How can a binder grip a site where greasy side chains lie among charged and polar ones, spread over loops, strands and helices? That is the problem posed to a nanobody by the enamine deaminase RidA from Micrococcales. Every structure here, and every gain, loss or tie, is computed rather than measured.

Target: MEITHLNPPSLHRSPAFSQGVLVTGAHDTLYVGGQNGVDADGVVVDGGLGPQTRRAMQNLLAVLAEAGADQTNVVSLTITLVAGADATEGYQASAEVWGRHATTVQVIQVAGFANPAFVVEVSAIAAIPVSA

Starting nanobody: QVQLVESGGGLVQAGGSLRLSCAASGSISSILEMGWYRQAPGKQRELVAVITILGFTAYADSVEGRSTISSDNAKNTVYLQLSSLKPEDTAVYYCNAVKGPWFSPSDLEHYWGQGTQVTVSS

The two are predicted to dock like this:
Amino acid sequence: MEITHLNPPSLHRSPAFSQGVLVTGAHDTLYVGGQNGVDADGVVVDGGLGPQTRRAMQNLLAVLAEAGADQTNVVSLTITLVAGADATEGYQASAEVWGRHATTVQVIQVAGFANPAFVVEVSAIAAIPVSA
Amino acid sequence: QVQLVESGGGLVQAGGSLRLSCAASGSISSILEMGWYRQAPGKQRELVAVITILGFTAYADSVEGRSTISSDNAKNTVYLQLSSLKPEDTAVYYCNAVKGPWFSPSDLEHYWGQGTQVTVSS
């Protein structure tokens, strides 16, 4: 398995993301479903966007860990935020958990979630090597 | 609105060094990254160096090992130290600031300075 980051010189380049990611060779694909800022009992963590984002990212990493993966395997990251929140707070909280890893990213603002206490949801696609 | 003021350009002999400065003012609270781009005559503007609000940096291959980008958040200023300058480094150097609520390619607002000329003589 090989992961290639594609950043055309005609497009904006940032250490925070990649414009494209190409995966070649044999690998497993992990689809991480939507993760929210909830504890093991499904209770929404206190403190709004920052704490919910931190916990949602931790929950994302926990799902990756079940497959022996981490953030370096993620090739697509989707972040959905409730509109009107200070998204800078969410970004800063996510970076404390995620660290320095650029991948493809999509950020979407929505009117709300099915549970109105949620202010953030994160999901991902990961590529995992198939051999030991 | 974000206003960017560059300084430190000029004429330098090959092998010399320059330090470029860019001061940001105005609506700066949501700046996610700042950086330096350059444009030589007849060429497209290209990235030189960028630094994010978290201190993550990236450099163009052409200046890697010869450049350092840094920030002074107290002054809202970023610096580009260029060393071992070559005639090929001759260009107008532009400061860039990127605003947005989160890093996403489609949601970012770019602000540009007027540019400062760097000329490297052989």

Residues are numbered sequentially along each chain, not by an antibody scheme. Each mutant is made from, and compared with, the current lead, initially the starting nanobody.

Do Phe56→Tyr and Pro101→Ala together improve, impair or maintain binding? In the binder's CDR2 loop, Phe56 rests against target Pro15, Gly99 and Arg100, while Pro101 in CDR3 grazes target Ala87, Thr88 and Tyr91.

They likely maintain it, and neither is kept. Tyr56 holds Pro15 and Arg100 but loses Gly99, and Ala101 makes only light contact.

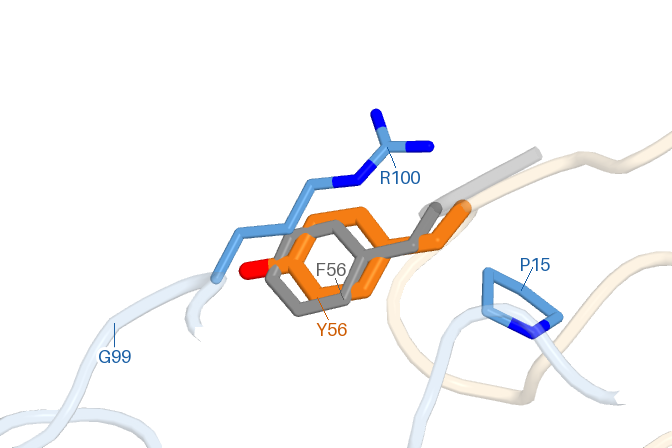
Phe56→Tyr, with the old side chain gray, the new one orange, and target Pro15, Gly99 and Arg100 blue. Only one of the repeated predictions is pictured each time, with dashes for its possible hydrogen bonds; the text goes by what most predictions agree on, which may be fewer bonds.

Would Leu108→Asp make a stronger or weaker binder? This CDR3 leucine lies against target Phe17.

Weaker, by prediction, so leucine stays. The aspartate cannot be placed reliably, but a charge is probably a poor substitute for hydrocarbon beside a phenyl ring.

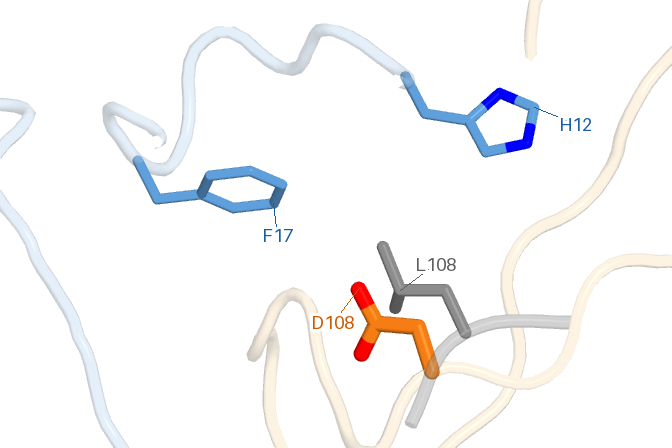
Leu108→Asp with target His12 and Phe17.

Where does Thr57→Tyr stand relative to the current lead? This CDR2 threonine makes a backbone hydrogen bond to target Arg100.

It is predicted to be level, and is not adopted. Tyrosine makes the same bond, which may explain why the larger side chain matters little.

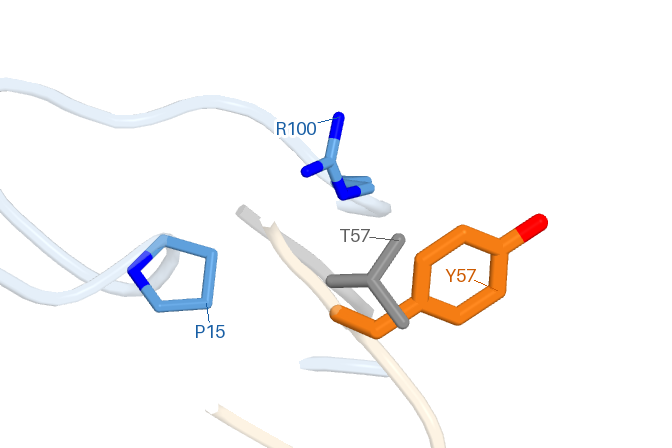
Thr57→Tyr with target Pro15 and Arg100.

Is Leu54→Gly a gain, a loss or neutral for binding? The leucine, in CDR2, leans on Tyr91 in a target helix.

Neutral, as computed, and the lead stands. Glycine hardly reaches Tyr91, but binder Ile53 and Phe56 pick up target Gln92 and Ala95 respectively, perhaps compensating.

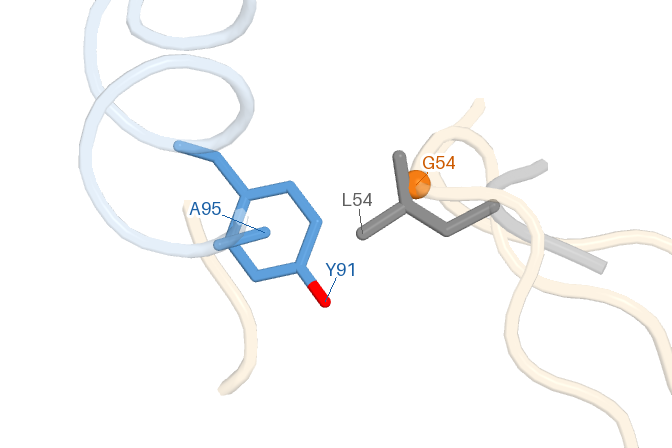
Leu54→Gly with target Tyr91 and Ala95.

Is Leu54→Val, which shortens that same neighbor of target Tyr91, likely to hurt the interaction?

No, it is predicted to help, and this mutant becomes the current lead. Valine keeps Tyr91 and adds target Gln92 and Ala95. Its compact branch seems to fit the helix better than leucine does, while offering surface that glycine lacks.

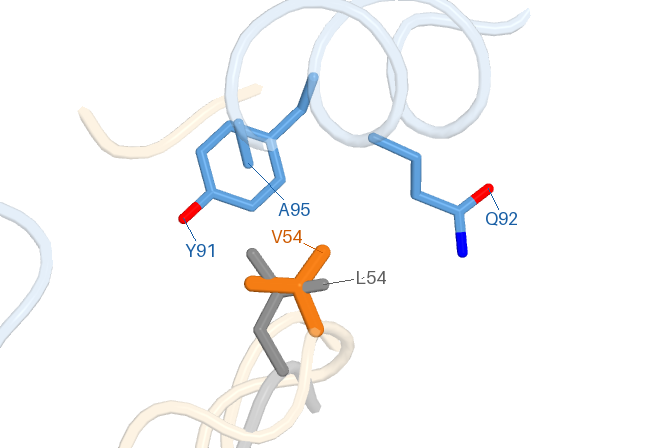
Leu54→Val with target Tyr91, Gln92 and Ala95.

With Val98→Ile, does the binder become less sticky? This CDR3 valine only brushes target His12.

No, it is modelled as about equally sticky, and valine stays. Isoleucine sits more fully against His12, apparently to little benefit.

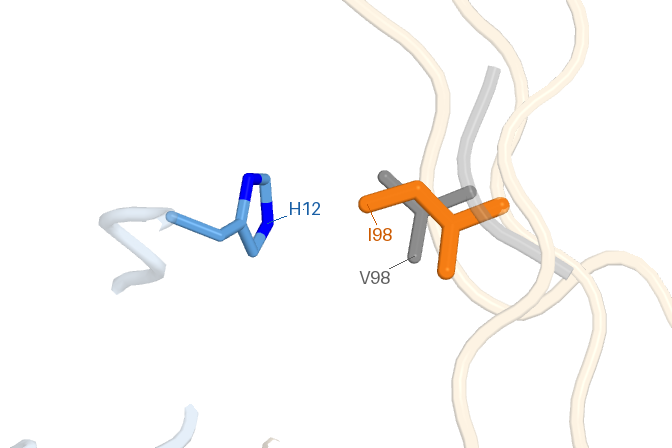
Val98→Ile with target His12.

Do Ser30→Thr and Ser104→Gly improve, impair or maintain binding? Ser30 in CDR1 grazes target Thr88, and Ser104 in CDR3 rests on Val107 in a target strand.

They likely maintain it, and both are set aside. Thr30 still grazes Thr88, Gly104 only skims target Val105 and Val107, and binder Pro105 loses target Gln19. The weakened contacts appear to be minor ones.

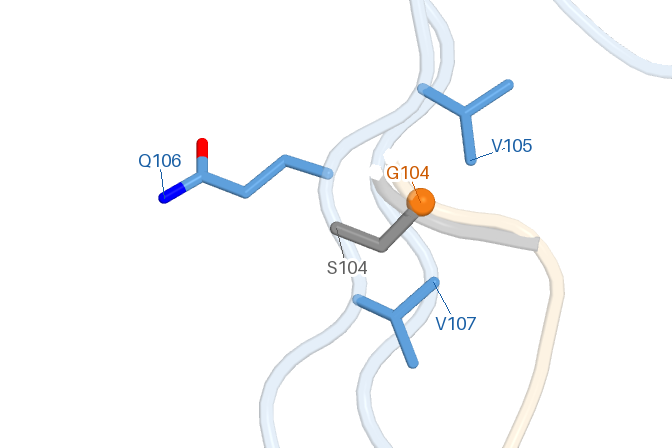
Ser104→Gly with target Val105, Gln106 and Val107.

Would Ser29→Thr give a stronger or weaker binder? This CDR1 serine also lies just within reach of target Thr88.

Neither: predicted binding is comparable, so serine remains. Threonine finds no lasting contact, suggesting a position on the fringe of the interface.

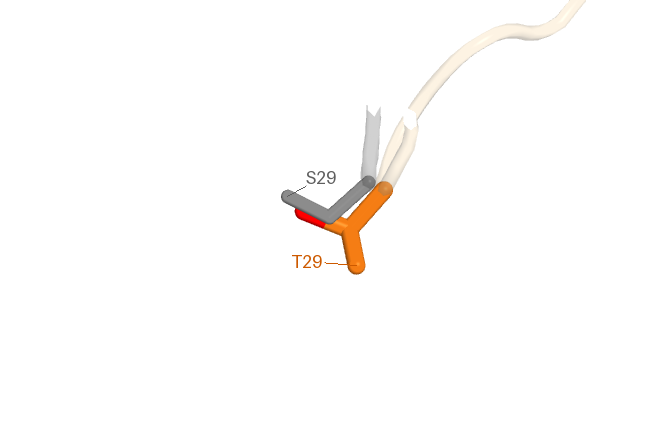
Ser29→Thr, with no target residue near enough to draw.

Where does Asn96→Leu place the binder relative to the current lead? The asparagine, at the base of CDR3, lightly touches target His12.

About level in the predictions, and it is not carried forward. Leucine touches His12 just as lightly, while binder Tyr37 loses its hydrogen bond to that histidine. The contacts do not explain why this goes unpenalized.

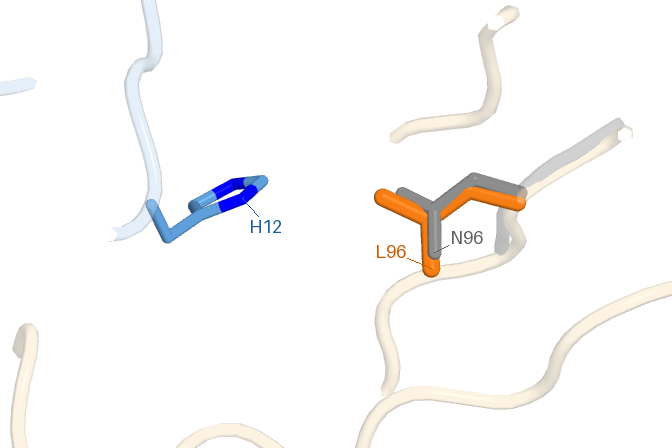
Asn96→Leu with target His12.

Is Ser30→Gly a gain, a loss or neutral? It removes a CDR1 side chain at a position that brushes target Thr88.

The computed effect is neutral, leaving the lead unchanged. Glycine keeps the same faint contact, as threonine does, so the side chain here probably contributes little.

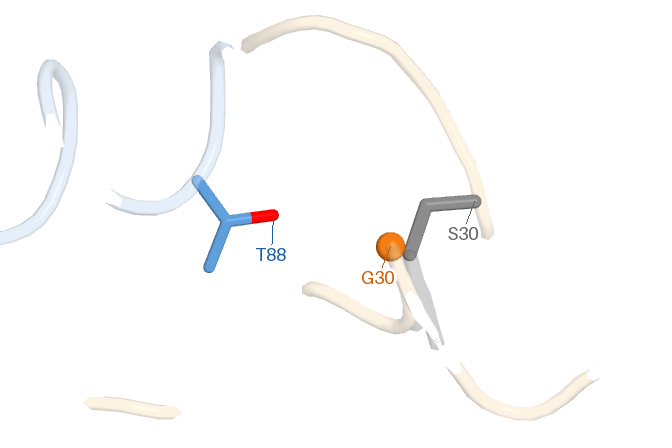
Ser30→Gly with target Thr88.

Are Phe103→Pro and Asp107→Ser, both in CDR3, likely to hurt the interaction? Phe103 lies against target Ala16, Phe17 and Tyr91, while Asp107 just reaches target Val107.

No, they are expected to help, and both join the current lead. Pro103 rests on Ala16 and Tyr91, Ser107 has no persistent partner, and binder Phe56 gains target Ala95. Proline may stiffen the loop, or removing a charge near a nonpolar patch may help, but neither mutation can be credited alone.

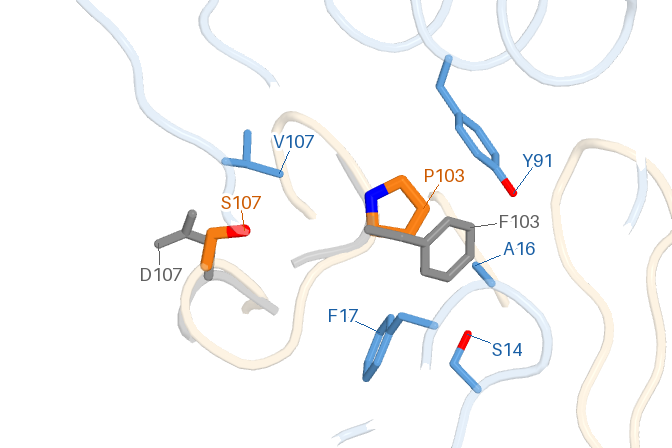
Phe103→Pro and Asp107→Ser with target Ser14, Ala16, Phe17, Tyr91 and Val107.

Does Ala58→Leu make the binder less sticky? This small CDR2 residue sits against target Pro15.

No, it is predicted to be stickier, and the mutation is kept. Leucine spans target Arg13, Ser14 and Pro15, probably burying a stretch of loop that a methyl group cannot cover.

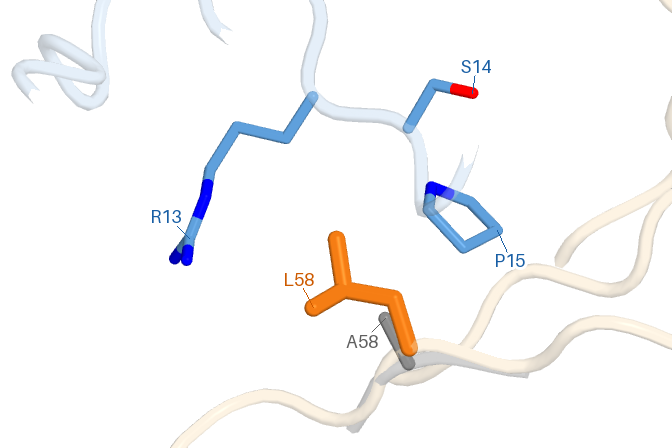
Ala58→Leu with target Arg13, Ser14 and Pro15.

Does Phe56→Asp improve, impair or maintain binding? In the current lead, this CDR2 ring meets target Pro15, Ala95, Gly99 and Arg100.

It likely maintains it, and phenylalanine stays. Aspartate retains only Pro15 and Arg100, and binder Pro103 loses a contact it has in the lead with target Phe17. A negative charge near Arg100 might offset the lost surface, though no salt bridge appears.

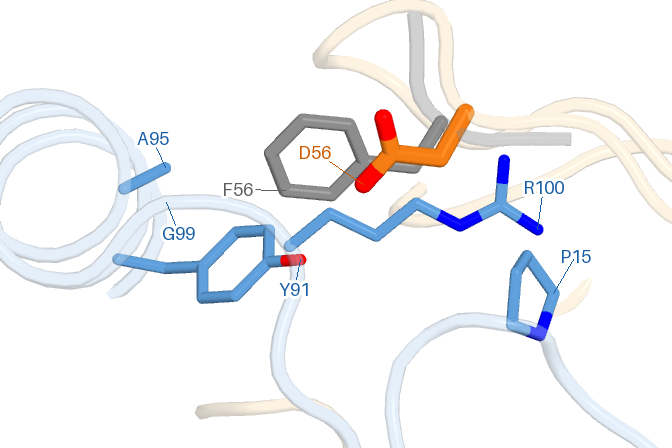
Phe56→Asp with target Pro15, Tyr91, Ala95, Gly99 and Arg100.

Would Phe56→Ile with Thr57→Ile give a stronger or weaker binder? They replace that same ring and the neighbor whose backbone bonds to target Arg100.

Weaker, as modelled, so both are dropped. Ile56 keeps Pro15 and Arg100, while Ile57 loses the hydrogen bond and merely grazes Pro15. Since position 56 tolerates tyrosine and aspartate, the lost bond is a plausible cause, although neither isoleucine is tested alone.

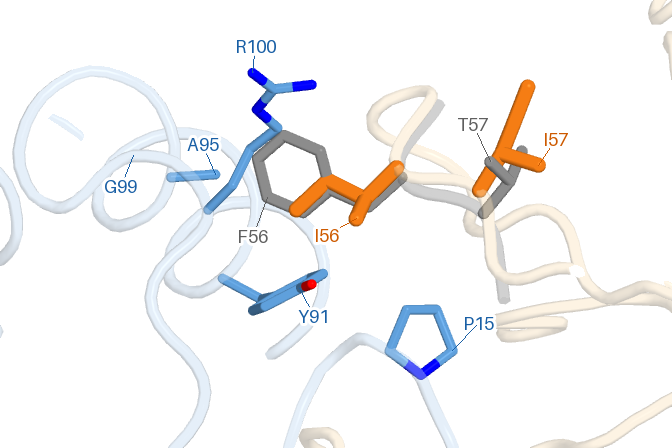
Phe56→Ile and Thr57→Ile with target Pro15, Tyr91, Ala95, Gly99 and Arg100.

Where does Ser29→Gly with Trp102→Tyr stand against the current lead? Ser29 brushes target Thr88, while Trp102 in CDR3 nestles among target Thr53, Ile79, Leu81, Gly90, Tyr91, Ser94 and Val107.

Level, by prediction, and neither is adopted. Gly29 makes no stable contact. Tyr102 gives up Thr53, Leu81 and Gly90, but reaches target Val105 and hydrogen-bonds to Ser94. Binder Pro103 loses target Phe17, while binder Leu32 and Thr52 gain contacts on the target helix bearing Tyr91. These changes may roughly cancel.

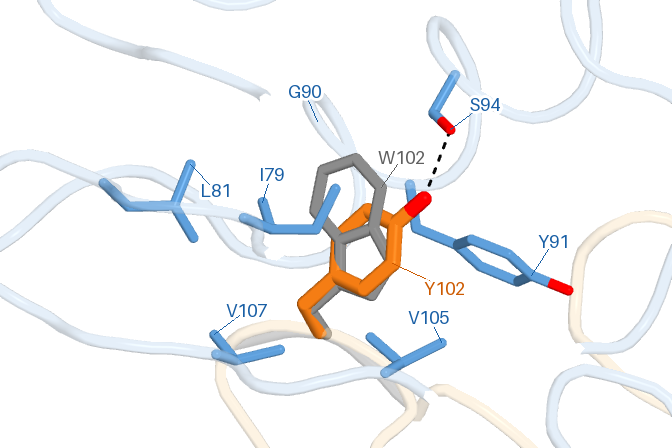
Trp102→Tyr with target Ile79, Leu81, Gly90, Tyr91, Ser94, Val105 and Val107.

The best design carries Leu54→Val, Ala58→Leu, Phe103→Pro and Asp107→Ser. It is predicted to be far better than the starting nanobody, and its interface is modelled with confidence.

Final nanobody: QVQLVESGGGLVQAGGSLRLSCAASGSISSILEMGWYRQAPGKQRELVAVITIVGFTLYADSVEGRSTISSDNAKNTVYLQLSSLKPEDTAVYYCNAVKGPWPSPSSLEHYWGQGTQVTVSS

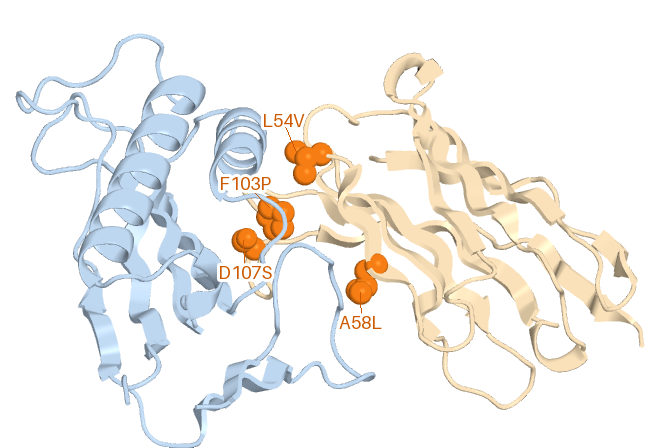
The final complex, with the target pale blue, the binder pale orange and the changed side chains as orange spheres.

Against this target, the predictions favor closely fitted nonpolar side chains in CDR2: compact valine at 54 against the target's Tyr91 helix, and longer leucine at 58 along its Arg13 to Pro15 loop. In CDR3 they favor Pro103 together with Ser107, a hydrophobic residue at 108 beside target Phe17, and an aromatic ring at 102, where tyrosine appears able to stand in for tryptophan. Polar contacts complete the modelled interface, with binder Glu33 bonding to target His12 and Ser14, binder Tyr37 to His12, and the backbone at 57 to target Arg100.

The predictions argue against aspartate at binder position 108, and against paired isoleucines at 56 and 57, which cost that backbone bond. They show little to gain from the mutations tried at the lightly touching positions 29, 30, 96 and 98.